The target is the PTS system fructose-specific IIA/IIB/IIC component from Vibrio, possibly just one domain of it.

Target sequence: MDITDFIDLDTICLDLKATSKQAVFEELVDMLDSTGKLANRTLFLDALWQREYIGNTGFEDGIAIPHAKSNTVIKPCVVIGISQHGIDYGSETGECSDVFIMLASPDNNDEHHIEVLAQVSTN

Starting binder sequence, a small three-helix protein: MSYEEKREYYRRAAEEAVDRLLDAESEEEGLEALMRMLINLIRAKKHGNAYEFLEFFMEEMEERR

Structure prediction before any mutation:
């Protein structure tokens, strides 16, 4: 498989305008929605927050991986955002987050694969 | 581990993940390999400037258009 199977230049932003965690989520989801890969922006954003409330998705080295499974996602995809200033993400590391890799996946039989992907990828 | 050893570890892990992405036979395998590649490359560059990594990555994607 190739990188372009999952990621598009239109879903990469090197200078996010967001100054809060909520604004980051909305900016990332808006980028994904603009590519036609979401059947319903609002439902996906809700799924993203529901997952985040289970446990903060901030990791070491200023990396955050907000992620969700939703039947509104047409195909697996990745959105990348960079904050020039860093965002208070509330991560357990205590660091601000400045690199955001959002993972969106269609709902499927393996309900925890996306979570394993995020955790394994940070190890 | 020293910073240099961590950087080399992450670089090699990213290279291995590229090979897995090319060999992937399912979307799940491909996505896992991509995520490992991205995170390891970012960590390898974090001791410098993560922004430089993504600029390089963006240039590579432009050349593939």
């Amino acid at each position: 498989m190739d990188i372009t199977d999952f990621i598009d230049l239109d879903t990469i932003c090197l200078d996010l305008k967001a100054t809060s965690k909520q604004a980051v989520f909305e900016e990332l989801v808006d980028m994904l929605d603009s590519t036609g890969k979401l059947a319903n922006r609002t439902l996906f954003l809700d799924a993203l927050w529901q997952r985040e409330y289970i446990g903060n998705t901030g990791f070491e080295d200023g990396i955050a991986i907000p992620h969700a499974k939703s039947n509104t996602v047409i195909k697996p995809c990745v959105v990348i955002g960079i904050s020039q200033h860093g965002i208070d993400y509330g991560s357990e590391t205590g660091e601000c987050s400045d690199v955001f890799i959002m993972l969106a996946s269609p709902d499927n039989n393996d309900e925890h694969h996306i979570e394993v992907l995020a955790q394994v990828s940070t190890n | 581990m020293s910073y240099e050893e961590k950087r080399e570890y992450y670089r090699r892990a990213a290279e291995e993940a590229v090979d897995r992405l090319l060999d992937a036979e399912s979307e799940e395998e491909g996505l896992e390999a991509l995520m490992r590649m991205l995170i390891n490359l970012i960590r390898a560059k974090k001791h410098g400037n993560a922004y430089e990594f993504l600029e390089f990555f963006m240039e590579e994607m432009e050349e593939r258009r």

Every structure here is a computed model, and every effect on binding comes from a computed judgment of the interface, not from an experiment.

## Candidate 1: E27D, L34T, M61L

The affinity of the E27D, L34T, M61L variant for the target is estimated to be far higher than that of the starting design, so all three edits carry forward. On the binder's second helix, D27 keeps E27's contact with the target's P76 but loses M1, while T34 trades I3 and F6 for I7 and V78. On the third helix, L61 still rests on L9 but gives up I7 and D8. Elsewhere, binder E28 gains a salt bridge with target K69. These mixed contacts don't explain so large a gain, and no edit can be credited alone.

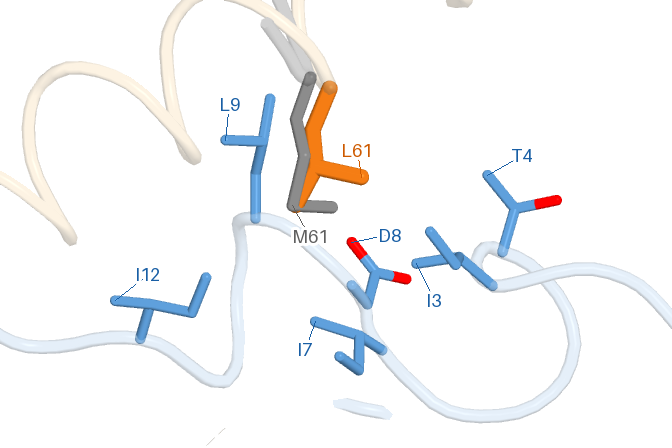
Close-up of M61L, with the old side chain gray, the new one orange, and target residues I3, T4, I7, D8, L9 and I12 blue. Dashes in these pictures mark polar contacts in a single prediction; the text counts only contacts that most of the models share.

## Candidate 2: L31F, R36L, M37E

Swapped into the running best, the L31F, R36L, M37E change is predicted to impair binding badly, and it is dropped. All three positions lie on the second helix. L31 touches the target's F6, P76, C77 and S105; F31 keeps only F6. L36 gains L117 beside V120, but E37 loses M37's contact with I3. The binder also shifts, and L21 loses its backbone H-bond with M1. A likely contributor is E37, whose charge suits greasy I3 poorly.

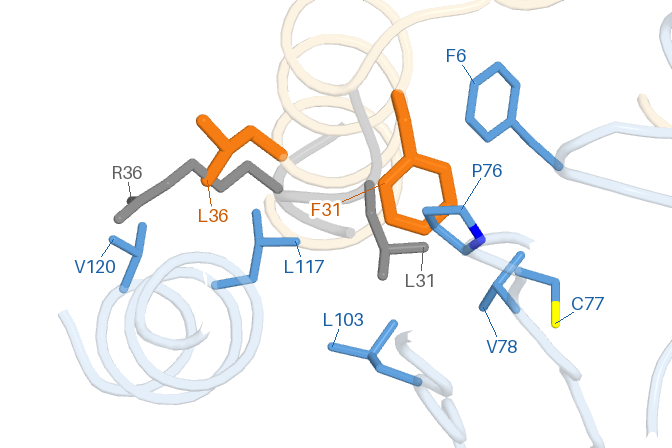
Close-up of L31F and R36L, with target residues F6, P76, C77, V78, L103, L117 and V120.

## Candidate 3: R36E, R43S, R64F

Applied to this binder, R36E, R43S, R64F is predicted to be strongly detrimental to binding the target, and the running best stands. Before the edits, R43 on the second helix packs against the target's F59 and forms salt bridges with E60 and D61. R64 on the third helix pairs with D2, and R36 only grazes V120. The variant has no reliable modelled placement, so its new contacts can't be read. Losing positive charge opposite acidic target residues probably hurts.

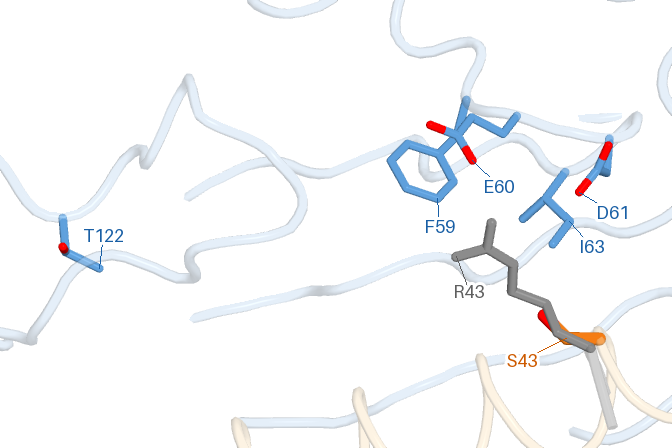
Close-up of R43S, with target residues F59, E60, D61, I63 and T122.

## Candidate 4: L21Y, E25Y, L31D

There is reason to expect, from the model, that L21Y, E25Y, L31D makes binding to the target stronger; this becomes the running best. On the first helix, L21 gives up its backbone H-bond with M1 and its greasy contacts; Y21 instead packs on I7, and its side chain H-bonds to the backbone of F6 and I7. D31 leaves L31's old neighbors for H112. Y25 still only grazes M1. The binder shifts, bringing L41 onto I80 and I101. Tyrosine's mix of ring and hydroxyl may suit this edge, though the edits can't be separated.

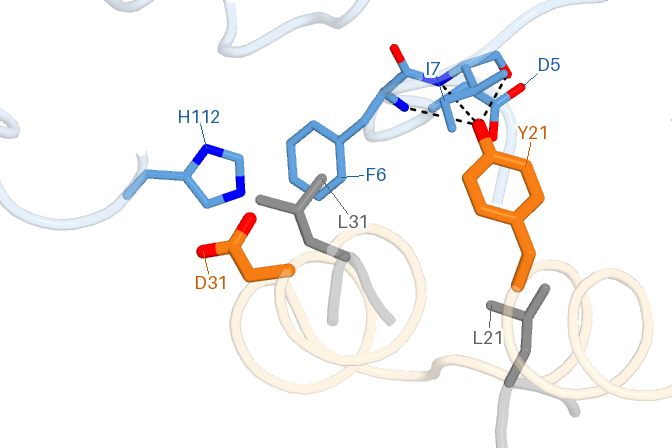
Close-up of L21Y and L31D, with the old binder laid onto the new pose and target residues D5, F6, I7 and H112.

## Candidate 5: A50I, E62Y

In terms of predicted binding, A50I, E62Y is a large step backward from the running best, which stays unchanged. Both positions are on the third helix. A50 lightly touches the target's I82 and V99, while E62 rests on L9. The variant's placement is too uncertain to show what replaces those contacts. One plausible reason is size: isoleucine is bulkier than alanine and may crowd a close approach.

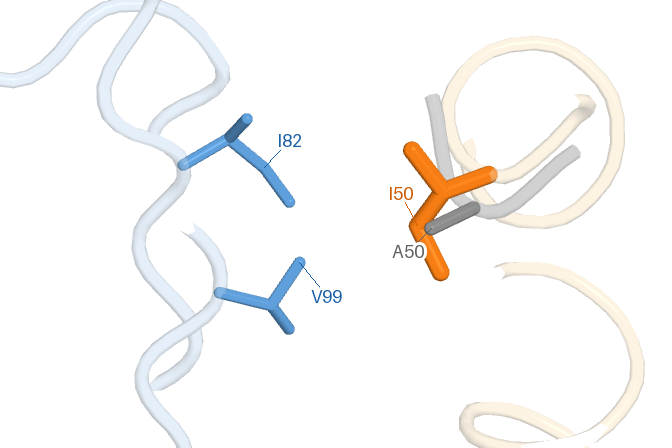
Close-up of A50I, with target residues I82 and V99.

## Candidate 6: Y21H, L54F, E55I

Introduce Y21H, L54F, E55I and what you get is a large predicted decline in binding, so none is kept. Y21 had been H-bonding to the backbone of the target's F6 and I7. On the third helix, L54 sits among L14, I80 and I82, with E55 also against L14. No trustworthy pose shows the new contacts. Phenylalanine is as greasy as leucine but larger, so a poor fit at position 54 is one possible cause.

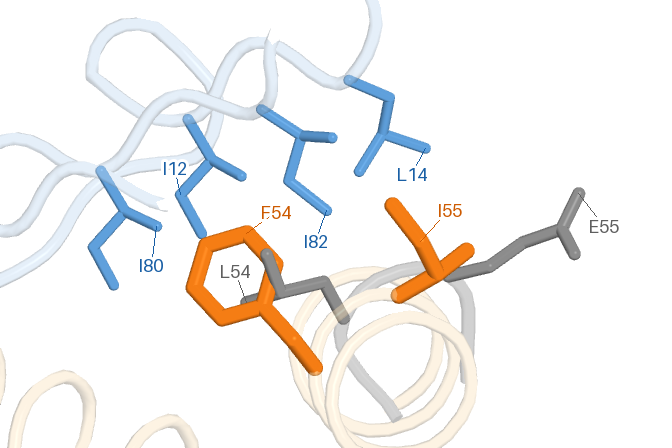
Close-up of L54F and E55I, with the variant laid onto the earlier design's pose and target residues I12, L14, I80 and I82.

## Candidate 7: Y21M, I39D, K45H

The affinity of the Y21M, I39D, K45H variant for the target is estimated to be close to that of the running best, which is retained. M21 still packs on the target's I7 but loses Y21's H-bonds to the backbone of F6 and I7. D39 drops a faint contact with N123. H45 stays against I63 and V99 and keeps the H-bond to D61's backbone, exchanging K45's salt bridge with D98 for an H-bond. That surviving polar link may help limit the cost.

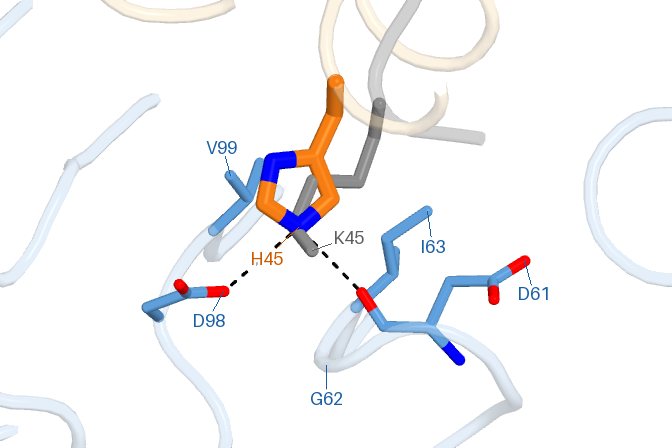
Close-up of K45H, with target residues D61, G62, I63, D98 and V99.

## Candidate 8: G30F, M35Y, Y51F

Swapped into the running best, the G30F, M35Y, Y51F change is predicted to impair binding to the target, and it is set aside. F30 gains the target's F6, P76, C77 and V78, where G30 barely met F6. Y35 loses M35's light touches on V116 and Q119, and F51 keeps Y51's contacts with L14 and I82. But the binder shifts: Y21 loses I7, and L38 loses I101. Gains at position 30 may simply not repay losses elsewhere.

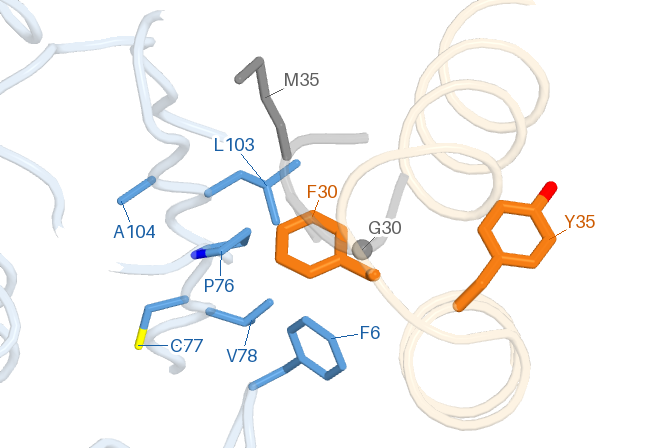
Close-up of G30F and M35Y, with the old binder laid onto the new pose and target residues F6, P76, C77, V78, L103 and A104.

## Candidate 9: R7L, D23N, R43E

Applied to this binder, R7L, D23N, R43E is predicted to be beneficial for binding the target, and all three edits join the running best. None of these residues has a steady target contact before or after. R43 had already lost its acidic partners when the binder shifted in candidate 4. Nearby, K46 gains the target's N123, while R65 loses its salt bridge with D8. The contacts don't explain the improvement.

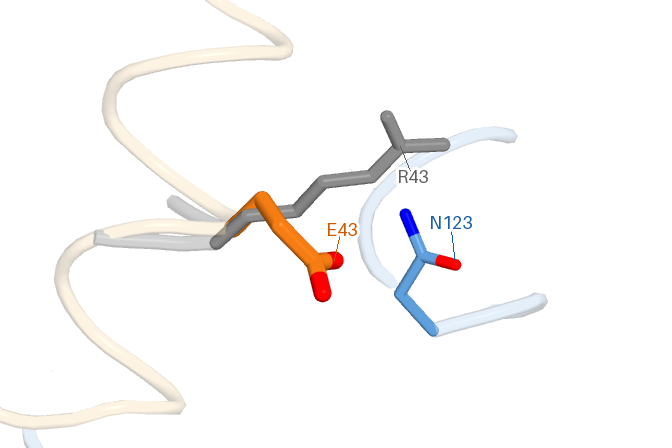
Close-up of R43E, with target residue N123.

## Candidate 10: Y21W, Y51K

There is reason to expect, on the computed evidence, that Y21W, Y51K makes binding to the target weaker; the running best stays. W21 packs on the target's I3 and I7 but loses Y21's H-bonds to the backbone of F6 and I7. On the third helix, K51 keeps I82 but drops Y51's contacts with L14 and Q84. Lysine's charge probably suits this largely greasy patch less well than tyrosine's ring, though W21 could share the blame.

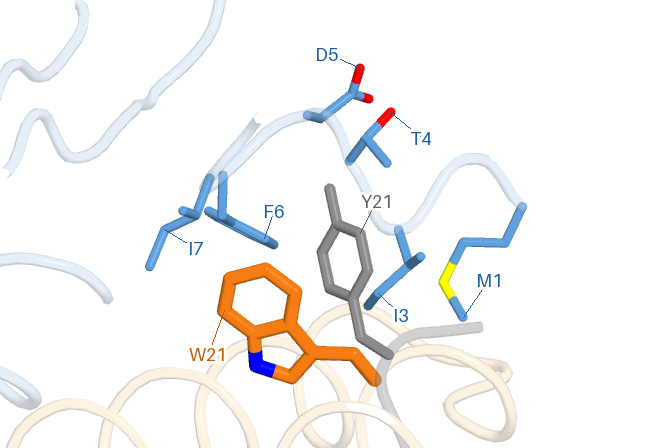
Close-up of Y21W, with target residues M1, I3, T4, D5, F6 and I7.

## Candidate 11: D27Y, L54W, M58F

In terms of predicted binding, D27Y, L54W, M58F is a large step backward from the running best, and nothing carries forward. D27 touches the target's I3. L54 packs among I12, L14, I80 and I82, and M58 nearby covers L9, I12 and L14. The variant's pose is unreliable, so the replacement contacts are unknown. Two larger, more rigid aromatic side chains may not fit where leucine and flexible methionine did.

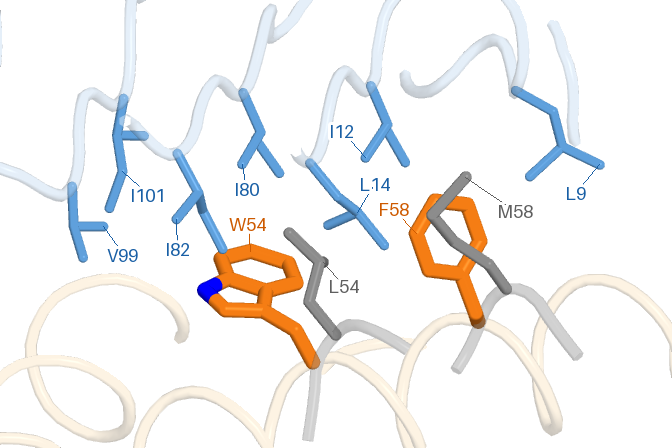
Close-up of L54W and M58F, with target residues L9, I12, L14, I80, I82, V99 and I101.

## Candidate 12: K45R, K46E

Introduce K45R, K46E and what you get is no predicted shift in binding, so the running best is kept. R45 preserves K45's salt bridge with the target's D98 and its packing on G62, I63 and V99. E46 loses K46's contacts with D61 and N123 and sits near E60, another negative charge. The preserved charge pairing at position 45 may offset that less favorable neighbor.

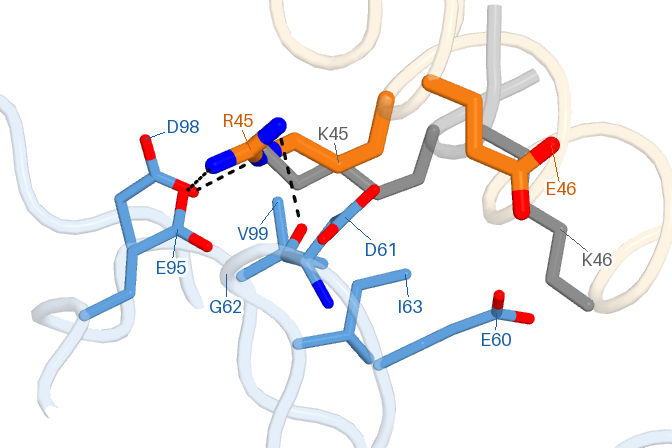
Close-up of K45R and K46E, with target residues E60, D61, G62, I63, E95, D98 and V99.

## Candidate 13: L38N, I42F, K46L

The affinity of the L38N, I42F, K46L variant for the target is estimated to be far lower than that of the running best, which remains. L38 covers the target's V78 and I101; I42, one turn along the second helix, meets I63, I101 and V120. K46 contacts D61 and N123. With no dependable pose, the new contacts can't be described. Polar asparagine is a likely mismatch for the greasy surface beneath L38.

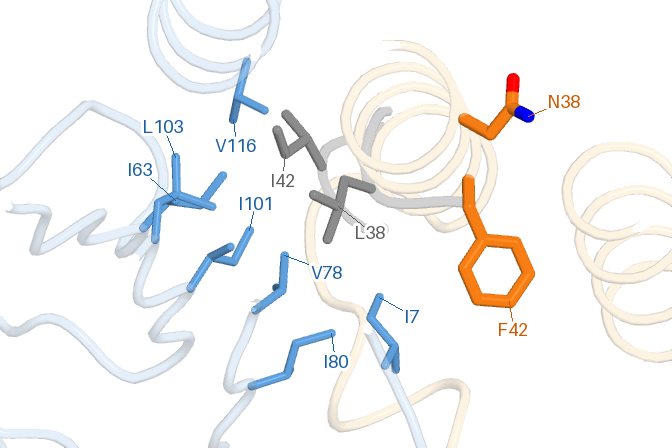
Close-up of L38N and I42F, with the variant laid onto the earlier design's pose and target residues I7, I63, V78, I80, I101, L103 and V116.

## Candidate 14: L22M, D31L, F57L

Swapped into the running best, the L22M, D31L, F57L change is not predicted to alter binding to the target, and it is not adopted. L31 loses D31's H-bond to the target's H112 but keeps F6 and H112 and adds V116. M22 gains a faint touch on I3, while L57 only grazes I12, where F57 packed. Greasy contact gained at position 31 may balance the lost polar one.

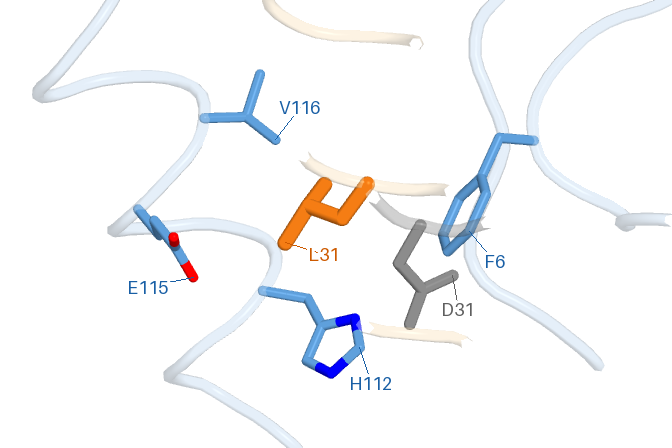
Close-up of D31L, with target residues F6, H112, E115 and V116.

## Candidate 15: Y21I, I39F

Applied to this binder, Y21I, I39F is predicted to be beneficial for binding the target, and both edits enter the running best. I21 gives up Y21's H-bonds and its contact with I7, settling on the target's I3. F39 moves from Q119 to L117. D31 also switches its H-bond from H112 to H113. Greasy side chains meeting greasy I3 and L117 may help, but the two edits aren't tested apart.

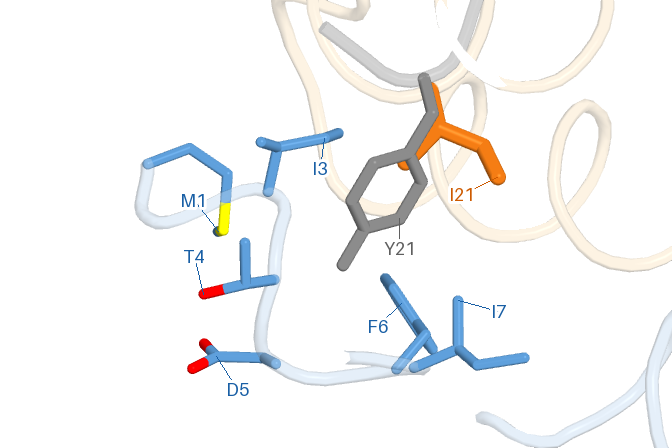
Close-up of Y21I, with target residues M1, I3, T4, D5, F6 and I7.

## Candidate 16: D31F, F39V, K45W

There is reason to expect, from the prediction, that D31F, F39V, K45W makes binding to the target much weaker; the running best stands. F31 keeps the target's F6 and H113 but loses D31's H-bonds to H113. Smaller V39 barely reaches L117. W45 retains packing and H-bonds near D61 and D98 but loses K45's salt bridge. Since D31L and K45H sat in candidates predicted to be neutral, the combined losses are a safer explanation than any single one.

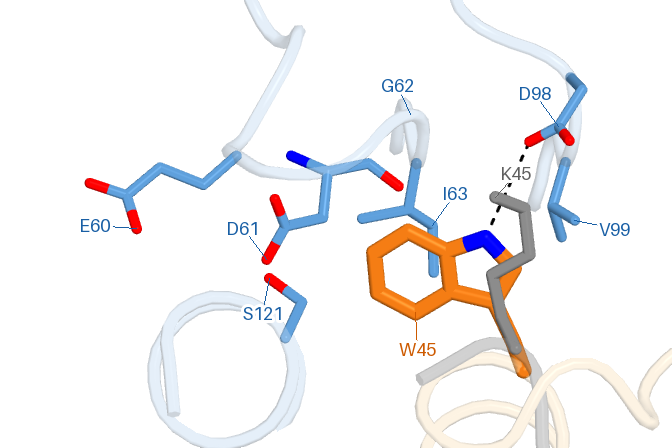
Close-up of K45W, with target residues E60, D61, G62, I63, D98, V99 and S121.

## Candidate 17: E28D, L54F

In terms of predicted binding, E28D, L54F is a large step backward from the running best, and both edits are dropped. E28 only brushes the target's H113, and aspartate keeps its negative charge. L54 is more embedded, against L14, I80 and I82. The new pose is not reliable enough to read. As in candidate 6, phenylalanine's larger ring may fit poorly at position 54, though E28D accompanies it here.

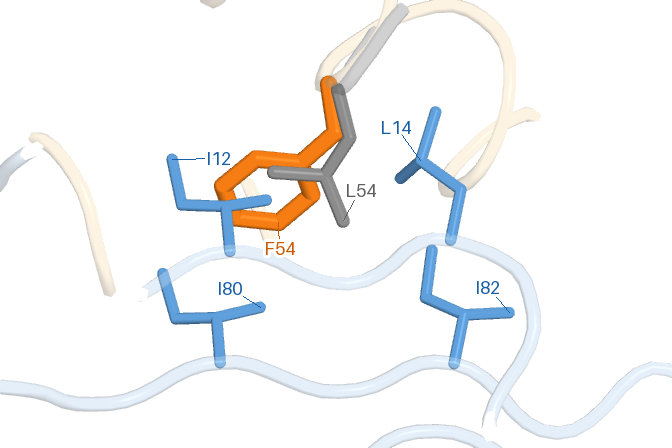
Close-up of L54F, with target residues I12, L14, I80 and I82.

## Candidate 18: M35L, M58D

Introduce M35L, M58D and what you get is a large predicted decline in binding, leaving the running best in place. M35 packs on the target's H113, I114 and L117, while M58 covers L9, I12 and L14. The variant lacks a dependable pose. M35L swaps one greasy side chain for another, whereas M58D puts a negative charge against a greasy patch, making it the likelier problem.

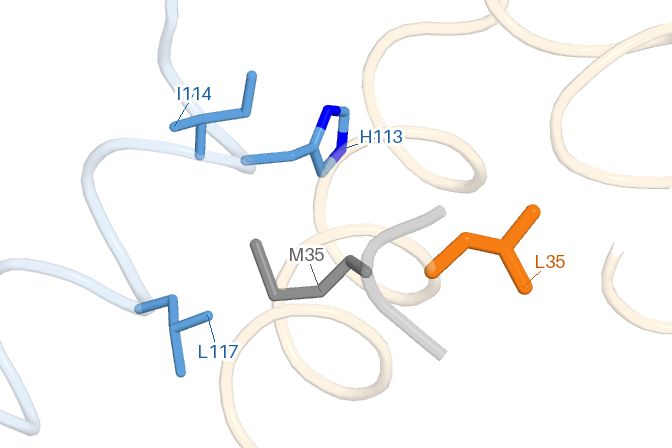
Close-up of M35L, with the variant laid onto the earlier design's pose and target residues H113, I114 and L117.

## Candidate 19: D27Y, A50L, L54Y

The affinity of the D27Y, A50L, L54Y variant for the target is estimated to be far lower than that of the running best, so no edit is kept. Y27 still meets the target's M1, and L50 grazes V99 but no longer I82. Y54 holds L14 and gains I12, yet loses I80 and I82. Tyrosine's larger, more polar side chain may be a poor replacement for leucine there.

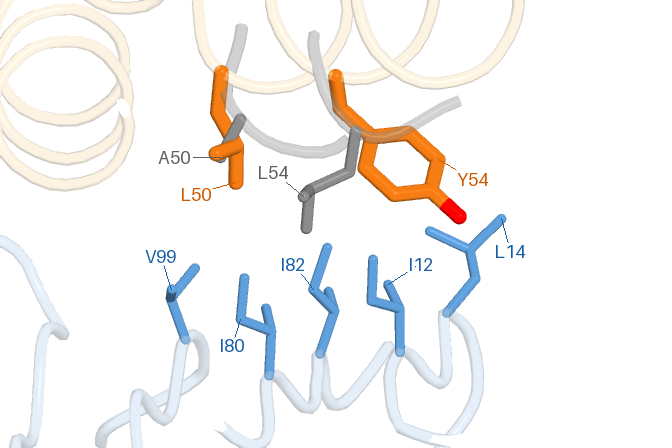
Close-up of L54Y and A50L, with target residues I12, L14, I80, I82 and V99.

## The overall best and what this target wants

The overall best is the design from candidate 15, with a large predicted improvement over the start.

Final binder sequence: MSYEEKLEYYRRAAEEAVDRILNAYSDEEGDEATMRMLFNLIEAKKHGNAYEFLEFFMEELEERR

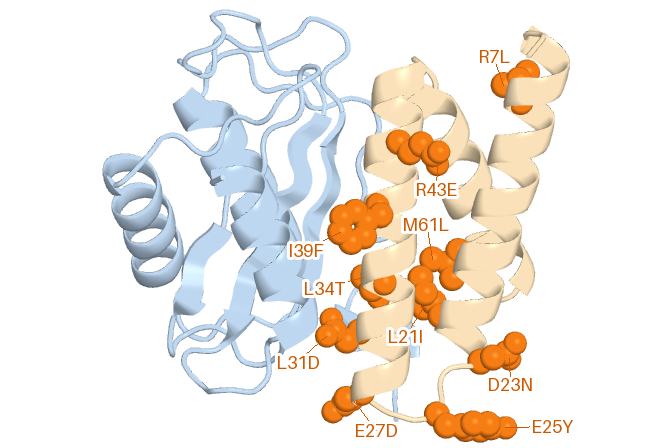
The whole final complex, with the target pale blue, the binder pale orange, and side chains that differ from the start shown as orange spheres.

The predictions favor a greasy core on the binder's second and third helices. L38, L41 and I42 cover the target's I80, I101 and I63, while L54 fills the space by L14, I80 and I82. Keep leucine at 54: every candidate with phenylalanine, tryptophan or tyrosine there is predicted to be far worse, though always alongside other edits. M58 suits L9, I12 and L14; neither phenylalanine nor aspartate appears in a favorable candidate. Small A50 also looks worth keeping.

Around this core, polar groups need matching partners. K45 pairs with D98 and reaches D61's backbone; arginine and histidine appear tolerable, while tryptophan's effect is confounded. D31 can H-bond to H113, but leucine was neutral in its bundle, so aspartate isn't clearly essential. At the edge, position 21 accepts tyrosine or isoleucine, and F39 offers a greasy surface to L117.

Avoid placing charge against greasy patches, adding bulk at tight positions, or counting new contacts without checking what the rest of the binder loses. Most edits were tested together, so these are leads for separate tests, not settled rules.